Target, 6,7-dimethyl-8-ribityllumazine synthase from Sulfobacillus: MAEHQGFLMTHPGQRWAIVVSRFNQRVTDRLLEGAVDTLIRHGVPADAVDVFWTPGAFEIPNMVHYLLNGNKKYAAIITLGAIVRGETPHFDFIAASTSSALADLNRHSNIPVIFGILTCDTMAQAEDRADGKAGNKGAEAALAAIEMADLHYRLKD

Starting design, a 93-residue minibinder: HLSVEEEIEKLKKEIEKLLKRQMELLDEIFELISSGDDDDDEEIEKLQKQLKKVQEKLYKVISKLEKFLNENGIKVSPVFNELRQMKLDKFRR

Here is the predicted structure of the unmutated complex.
């Protein structure tokens, strides 16, 4: 039995995509900062990170699909967003459809698609996970992206 | 002939050394970029090339450790999780 596990290391020449929604930008700006900082601290040059803004979380899967079918090869695609029950019409629909679409894209892709979208009952909960008392979900998503990208990189033979 | 445990410890120490060197290079690059002195562009490129070499060496040693663990029937996850936690603890902030 052979075991394979990604490590927290990046490789020269890797490019990284972040798809981040503008809705609840006070929260998603902090998620983005956490994700970018994490990539840089793990040796990714700033010019190797491409950031794509969508109006809301519902549009994130469309942008991911576009990137997966484009000419640039990304080591991973990090998705960032904030869906808050009291501030999003049709919260259950948006959260479920976004999650389902991203899961499907991730399952049918050779590029890791990382789910870093907050789905919270309150804005306070979202803020807690965006550099509050509960850490930064954007940073956590970037760590998962690095680990998955390294796992793929070491298996590509 | 080193024991299996001695070889694992040797590889783990090499990884720790490479991670420390990576941190030092990133800190130096950050300091030069933060200073805003345009005269530092050549030094930043030199440091970035050194960083790429450290990244390549880390890939080789991590791959070698993983292969060695598998060849000897030793679970990879506990060893990698220890190294991951060490990296996060040393580079927290």
């Amino acid at each position: 039995m052979a075991e394979h596990q990604g490590f927290l290391m990046t490789h020269p020449g890797q490019r990284w995509a972040i798809v981040v929604s503008r809705f609840n930008q006070r929260v998603t700006d902090r998620l983005l900062e956490g994700a970018v900082d994490t990539l840089i601290r793990h040796g990714v040059p700033a010019d190797a990170v491409d950031v794509f803004w969508t109006p809301g979380a519902f549009e994130i899967p469309n942008m991911v699909h576009y990137l997966l079918n484009g000419n640039k090869k990304y080591a991973a695609i990090i998705t960032l967003g904030a869906i808050v029950r009291g501030e999003t019409p049709h919260f259950d629909f948006i959260a479920a459809s976004t999650s389902s679409a991203l899961a499907d894209l991730n399952r049918h892709s050779n590029i890791p698609v990382i789910f870093g979208i907050l789905t919270c009952d309150t804005m306070a909960q979202a803020e807690d996970r965006a550099d509050g008392k509960a850490g930064n979900k954007g940073a956590e998503a970037a760590l998962a992206a690095i680990e998955m990208a390294d796992l793929h990189y070491r298996l590509k033979d | 002939h080193l024991s299996v445990e001695e070889e694992i410890e040797k590889l783990k120490k090499e990884i720790e050394k490479l991670l420390k060197r990576q941190m030092e290079l990133l800190d130096e690059i950050f300091e030069l970029i933060s200073s805003g002195d345009d005269d530092d562009d050549e030094e930043i490129e030199k440091l970035q090339k050194q960083l790429k070499k450290v990244q390549e060496k880390l890939y080789k040693v991590i791959s070698k450790l993983e292969k060695f663990l598998n060849e000897n029937g030793i679970k990879v996850s506990p060893v990698f999780n220890e190294l991951r936690q060490m990296k996060l603890d040393k580079f927290r902030r």

The site combines the target's N-terminal loop, M1 to P12, with a patch from I40 to P45 and the helical residues L143, E147, Y153 and R154. The binder meets it with three helices. All structures and binding effects here come from computation, with nothing measured at the bench. Mutations are always in the binder, and each mutant is compared with the working design, the best so far.

The first mutant combines S77K, K87N and F91V. S77 hydrogen-bonds to target Q5, K87 touches target H42 and bonds to the L8 backbone, and F91 has no steady partner. It underperforms in silico. V91 gains target R41 and H42, but N87 leaves H42, K77 only grazes the loop, and binder Q55 loses target T10. Lost hydrogen bonds may outweigh the new packing.

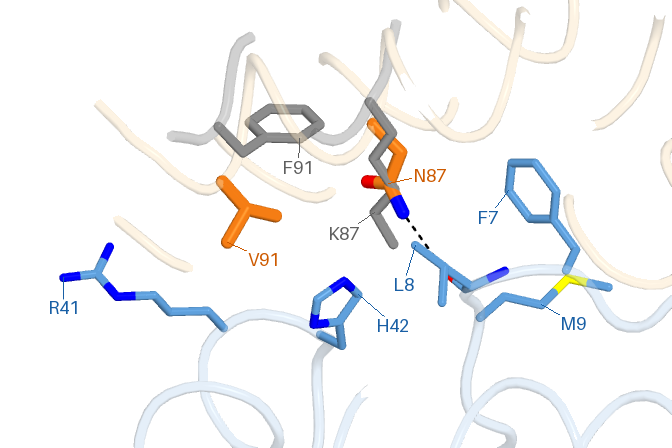
K87N and F91V near target L8, R41 and H42, with old side chains gray, new ones orange and target residues blue. Each close-up shows one of several predicted models, with close polar atoms joined by dashes; the discussion ignores those that don't recur across predictions.

L26N, L58K and E66F replace leucines lying against target R41 and G43 (L26) and M9 (L58), plus a glutamate bonded to target H4, the Q5 backbone and R154. The modelled interaction gets much weaker, with no reliable pose. Polar groups probably suit the leucine sites poorly, and phenylalanine cannot form a salt bridge.

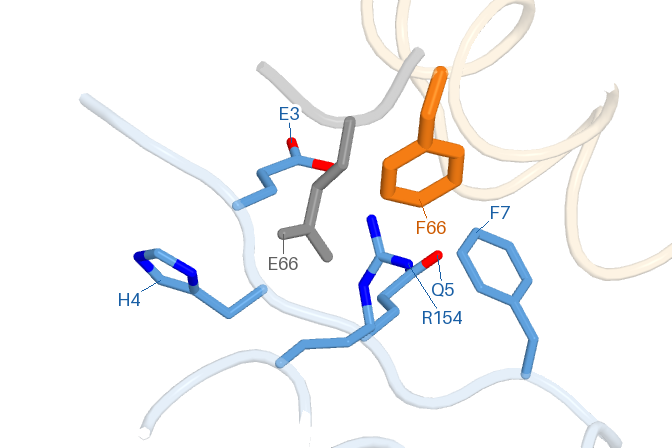
E66F beside target H4, Q5 and R154.

N70I, K75E and V76E surround target E3: N70 and V76 hydrogen-bond to it, and K75 brushes it. The predicted effect is strongly negative, and the binder's placement becomes uncertain. The new carboxylates may repel E3, while isoleucine lacks asparagine's bonding amide.

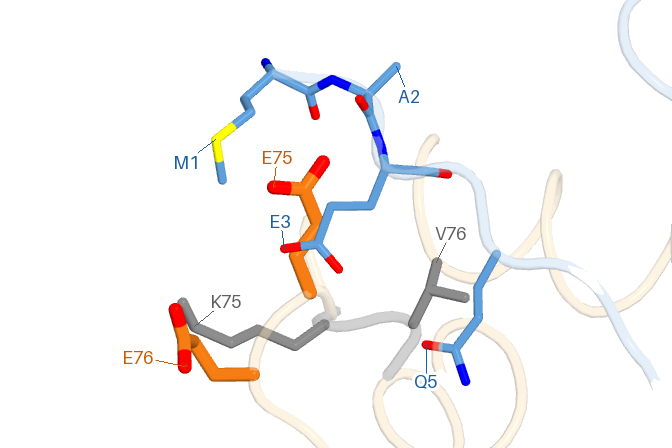
V76E and K75E near target A2 and E3.

K52I, Q55N, Y59I and N70M run along helix 2. K52 touches target P12, Q55 bonds to target T10 and the G43 backbone, Y59 rests against target H11, Y153 and R154, and N70 holds the target's N-terminus. The set is predicted to impair binding severely. No dependable complex emerges, perhaps because the shorter N55 and I59 cannot span their gaps.

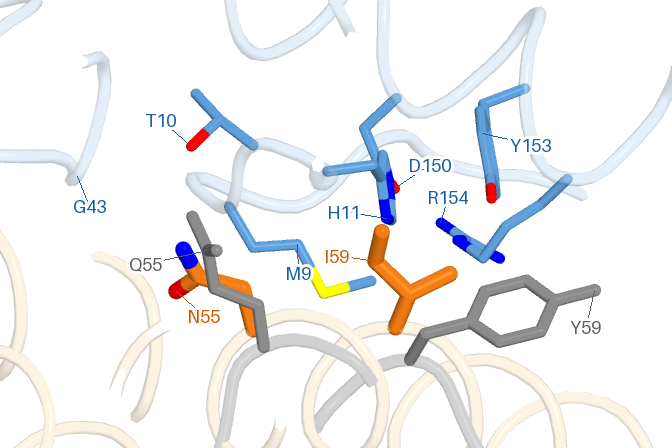
Y59I and Q55N near target T10, H11, Y153 and R154.

In L19E, L26V, V76M and F80G, the outgoing residues cover target F7, R41/G43, E3 and Q5, respectively. This mutant underperforms badly in silico and finds no convincing pose. A charge beside an aromatic ring is a plausible cost, as is glycine, which removes packing and loosens helices.

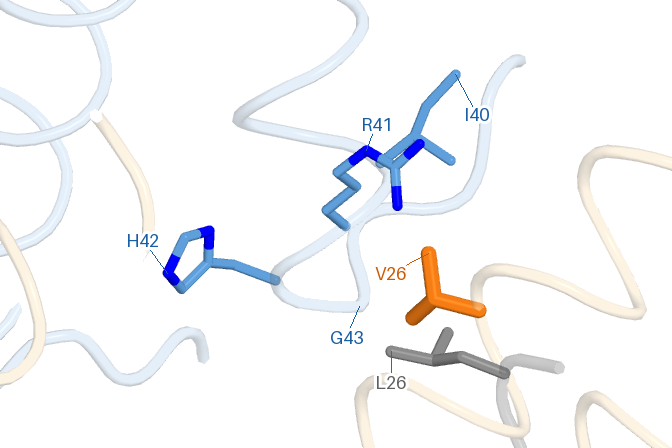
L26V beside target R41 and G43.

L19I, L58R, N70D and V76A alter the contacts with target F7 (L19), M9 (L58) and E3 (N70 and V76). Together they are predicted to diminish binding sharply, leaving the pose unresolved. Arginine may be unwelcome against methionine, and aspartate beside glutamate.

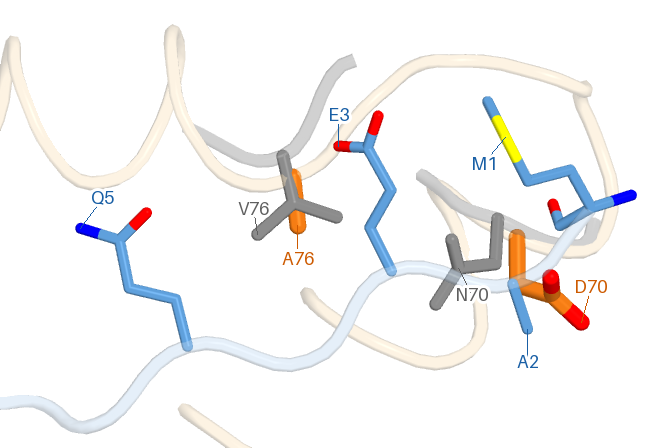
N70D and V76A near target A2 and E3.

E66Q, N70I and R84P change the salt-bridge partners of target R154 (E66) and E147 (R84), along with N70's bond to the target backbone. The predicted effect is heavily negative, with no trustworthy placement. Neither charge pair can survive, and proline probably disrupts helix 3.

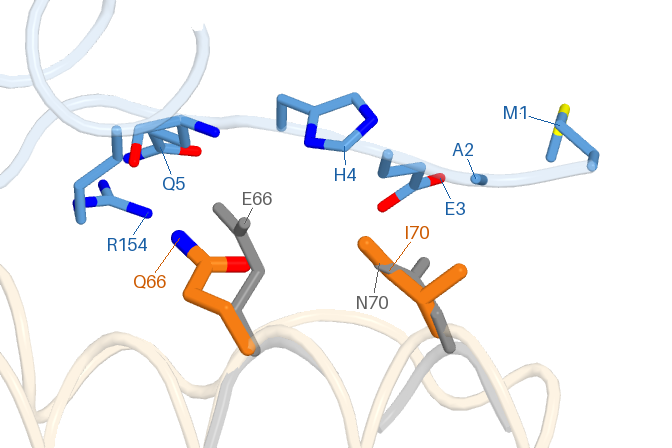
E66Q and N70I near target E3, H4 and R154.

The next mutant carries L26I, K52R, Q55F and E66A. L26 sits against target R41 and G43, K52 against target P12, and Q55 and E66 bond to the target loop. The modelled interaction gets weaker. I26 retains only G43, R52 stays on P12, F55 covers T10, P12 and G43, and A66 loses steady contact. Binder S63 picks up a hydrogen bond to target R154, but this and the aromatic packing apparently fail to replace the lost polar contacts.

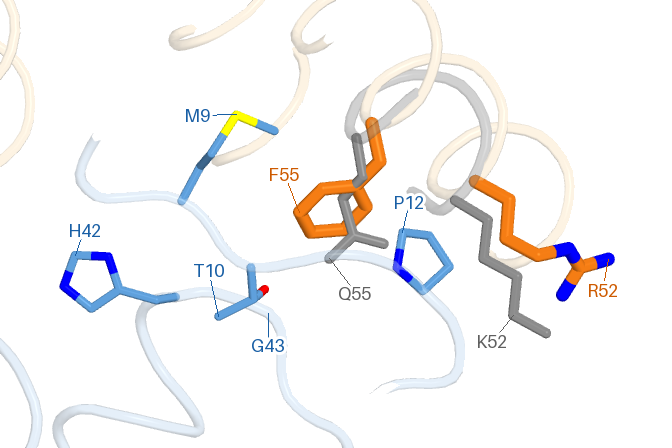
Q55F and K52R near target T10, P12 and G43.

V76Y, N81S and R84Y fall in helix 3, where V76 meets target E3, N81 bonds to target Q5, and R84 touches target L8 and pairs with E147. They are predicted to impair binding greatly, and no clear pose remains. Serine may be too short for Q5, and tyrosine offers E147 no countercharge.

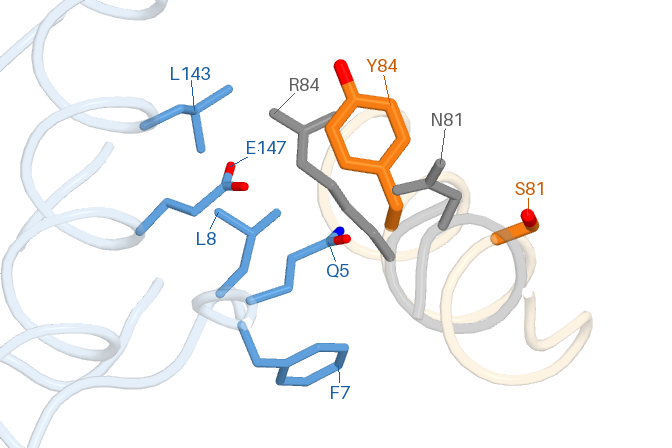
R84Y and N81S near target Q5, L8 and E147.

F30L, I62V, S63N and S77K come next. F30 has no steady contact, I62 touches target F7, M9 and R154, S63 grazes target R154, and S77 bonds to target Q5. The mutant outperforms in silico and becomes the working design. L30 reaches target I40, V62 keeps F7 and M9, and N63 takes over packing against R154. Binder K87 trades its bond to the target L8 backbone for one to H42. A closer fit at I40 and R154 may explain the gain, though no mutation is isolated. S77K also appeared in the first mutant, so it does not decide the outcome alone.

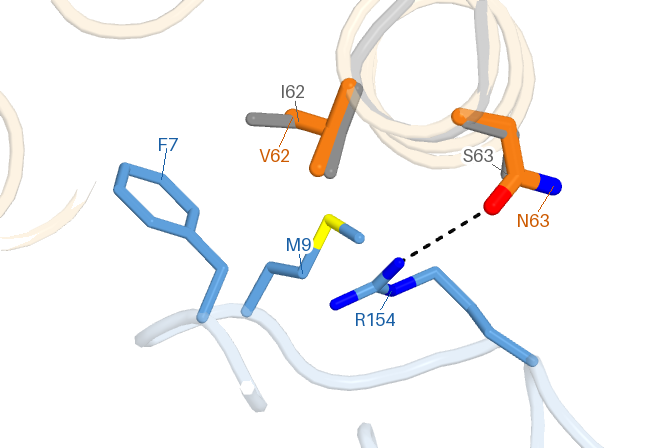
I62V and S63N beside target F7, M9 and R154.

On this background come L26Y, D27E, K52H and K77E. L26 now touches target G43, D27 has no steady partner, K52 lies on target P12, and K77 skims target E3 and Q5. The predicted effect is markedly negative. Y26 bonds to the backbone of target I40 and R41, and the other replacements keep much the same contacts, while binder E66 and K87 lose some packing. The contacts do not explain so large a drop, although E77 may repel target E3.

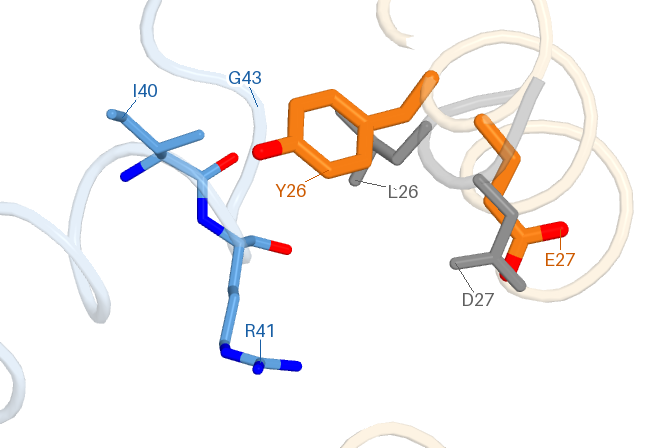
L26Y and D27E near target I40, R41 and G43.

L26I, Q55N and R93M change the residue on target G43, the hydrogen-bond partner of target T10, and a terminal residue with no steady contact. The modelled interaction gets far weaker. I26 shifts to target R41 and M93 finds R41 and H42, but N55 loses all steady contact. Being one methylene shorter than glutamine probably leaves it out of reach.

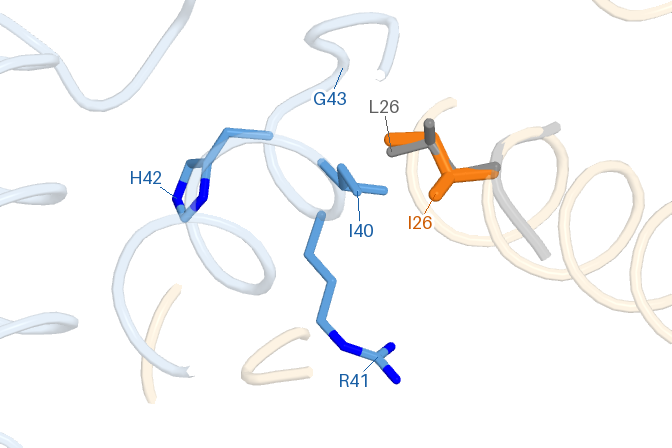
L26I beside target R41 and G43.

L26R, L30P, K77R and R93L replace the leucines on target G43 and I40, a lysine skimming target E3, and the unengaged terminal arginine. The mutant underperforms severely in silico, without a credible pose. Proline likely distorts helix 1, and R26 may repel target R41.

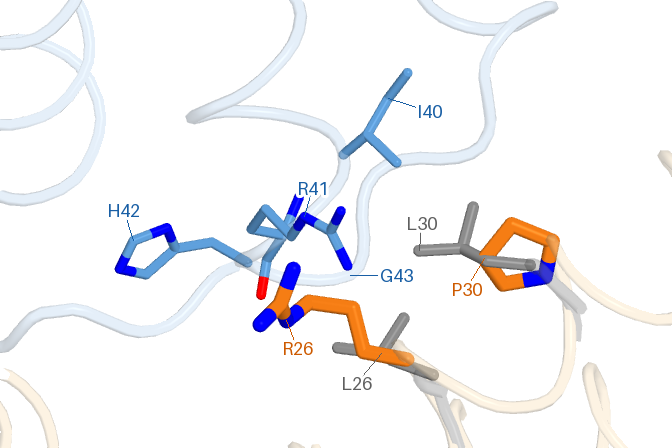
L26R and L30P near target I40, R41 and G43.

N70A, K75R and N81M affect the bonds to the target E3 backbone (N70) and Q5 (N81), plus K75's glancing contact with E3. They are predicted to diminish binding steeply, and the complex is no longer well defined. Losing both amides plausibly frees the end of the target loop.

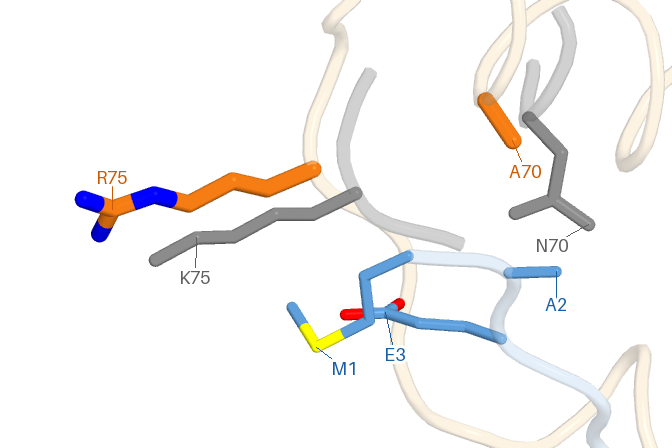
N70A and K75R near target A2 and E3.

With E66L, K77L, L83Y and R93M, the residues replaced are the partner of target H4 and R154, the lysine near target E3, a leucine on target F7, and the free terminus. The predicted effect is strongly negative, and no pose is reliable. L66 cannot make the polar bonds, and Y83 may crowd F7.

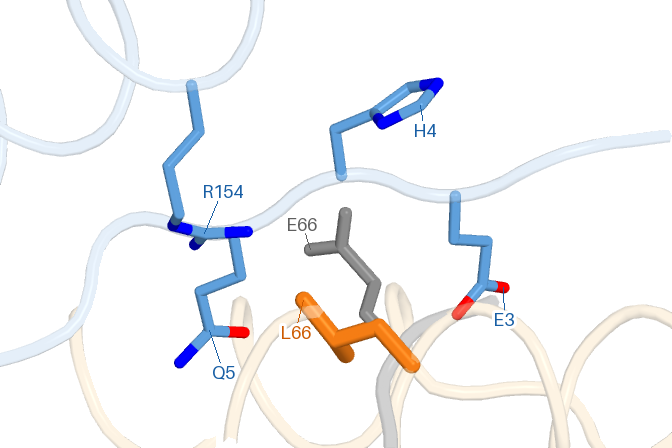
E66L beside target H4, Q5 and R154.

D38P, Q48R and K52E lie in the first half of helix 2, where only K52 has a steady contact, with target P12. The combination is predicted to boost binding and is carried forward. R48 reaches target P45, E52 stays on P12, and binder K77 gains a backbone bond to target E3. P38 stays off the interface, near the helix start where proline is usually tolerated. R48 and E52 are a turn apart and might steady the helix by pairing, but their separate effects are unknown.

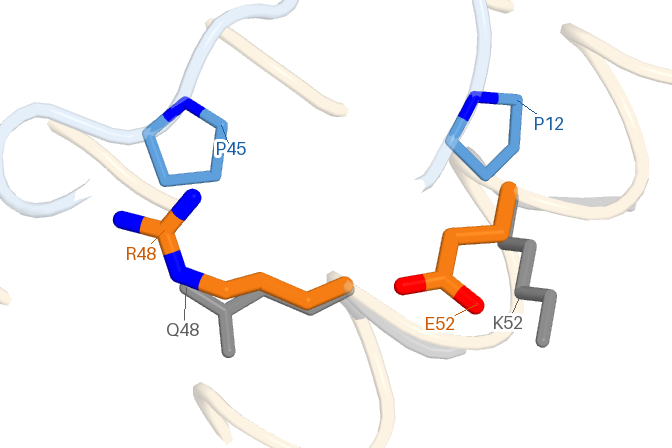
Q48R and K52E beside target P12 and P45.

The best design overall carries F30L, D38P, Q48R, K52E, I62V, S63N and S77K. It outperforms the start in silico, with a confidently predicted interface: HLSVEEEIEKLKKEIEKLLKRQMELLDEILELISSGDPDDDEEIEKLRKQLEKVQEKLYKVVNKLEKFLNENGIKVKPVFNELRQMKLDKFRR

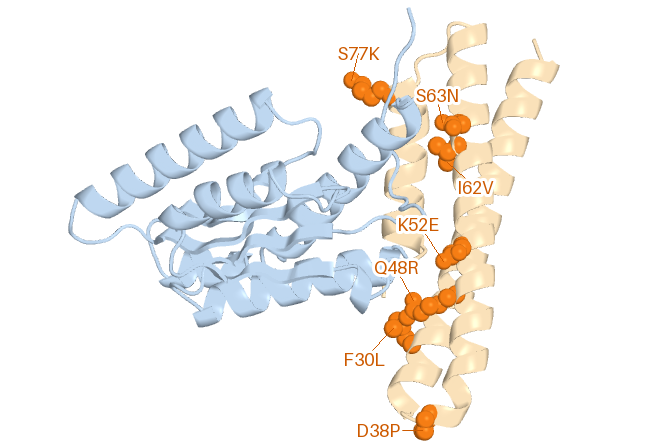
The final complex, with the target pale blue, the binder pale orange and the changed side chains as orange spheres.

The predictions favor a binder that holds the target's N-terminal loop with both nonpolar packing and hydrogen bonds, although mutations made in groups leave each position's role an inference. Aliphatic binder residues I15, L19, L58, V62, L83 and L88 cover target F7, L8 and M9, and binder Y59 lays its ring against target H11, Y153 and R154. The preferred polar partners are glutamine at 55 for target T10, asparagines at 70 and 81 for the target E3 backbone and Q5, glutamate at 66 for target R154, and arginine at 84 for target E147.

At the edges, the favored designs place leucines at 26 and 30 against the target I40–G43 patch, asparagine at 63 against target R154, and arginine at 48 against target P45. The models argue against shortening Q55, removing either of the salt bridges at 66 and 84, charging the nonpolar contacts, adding acids near target E3, and putting proline or glycine within the contacting stretches of helix.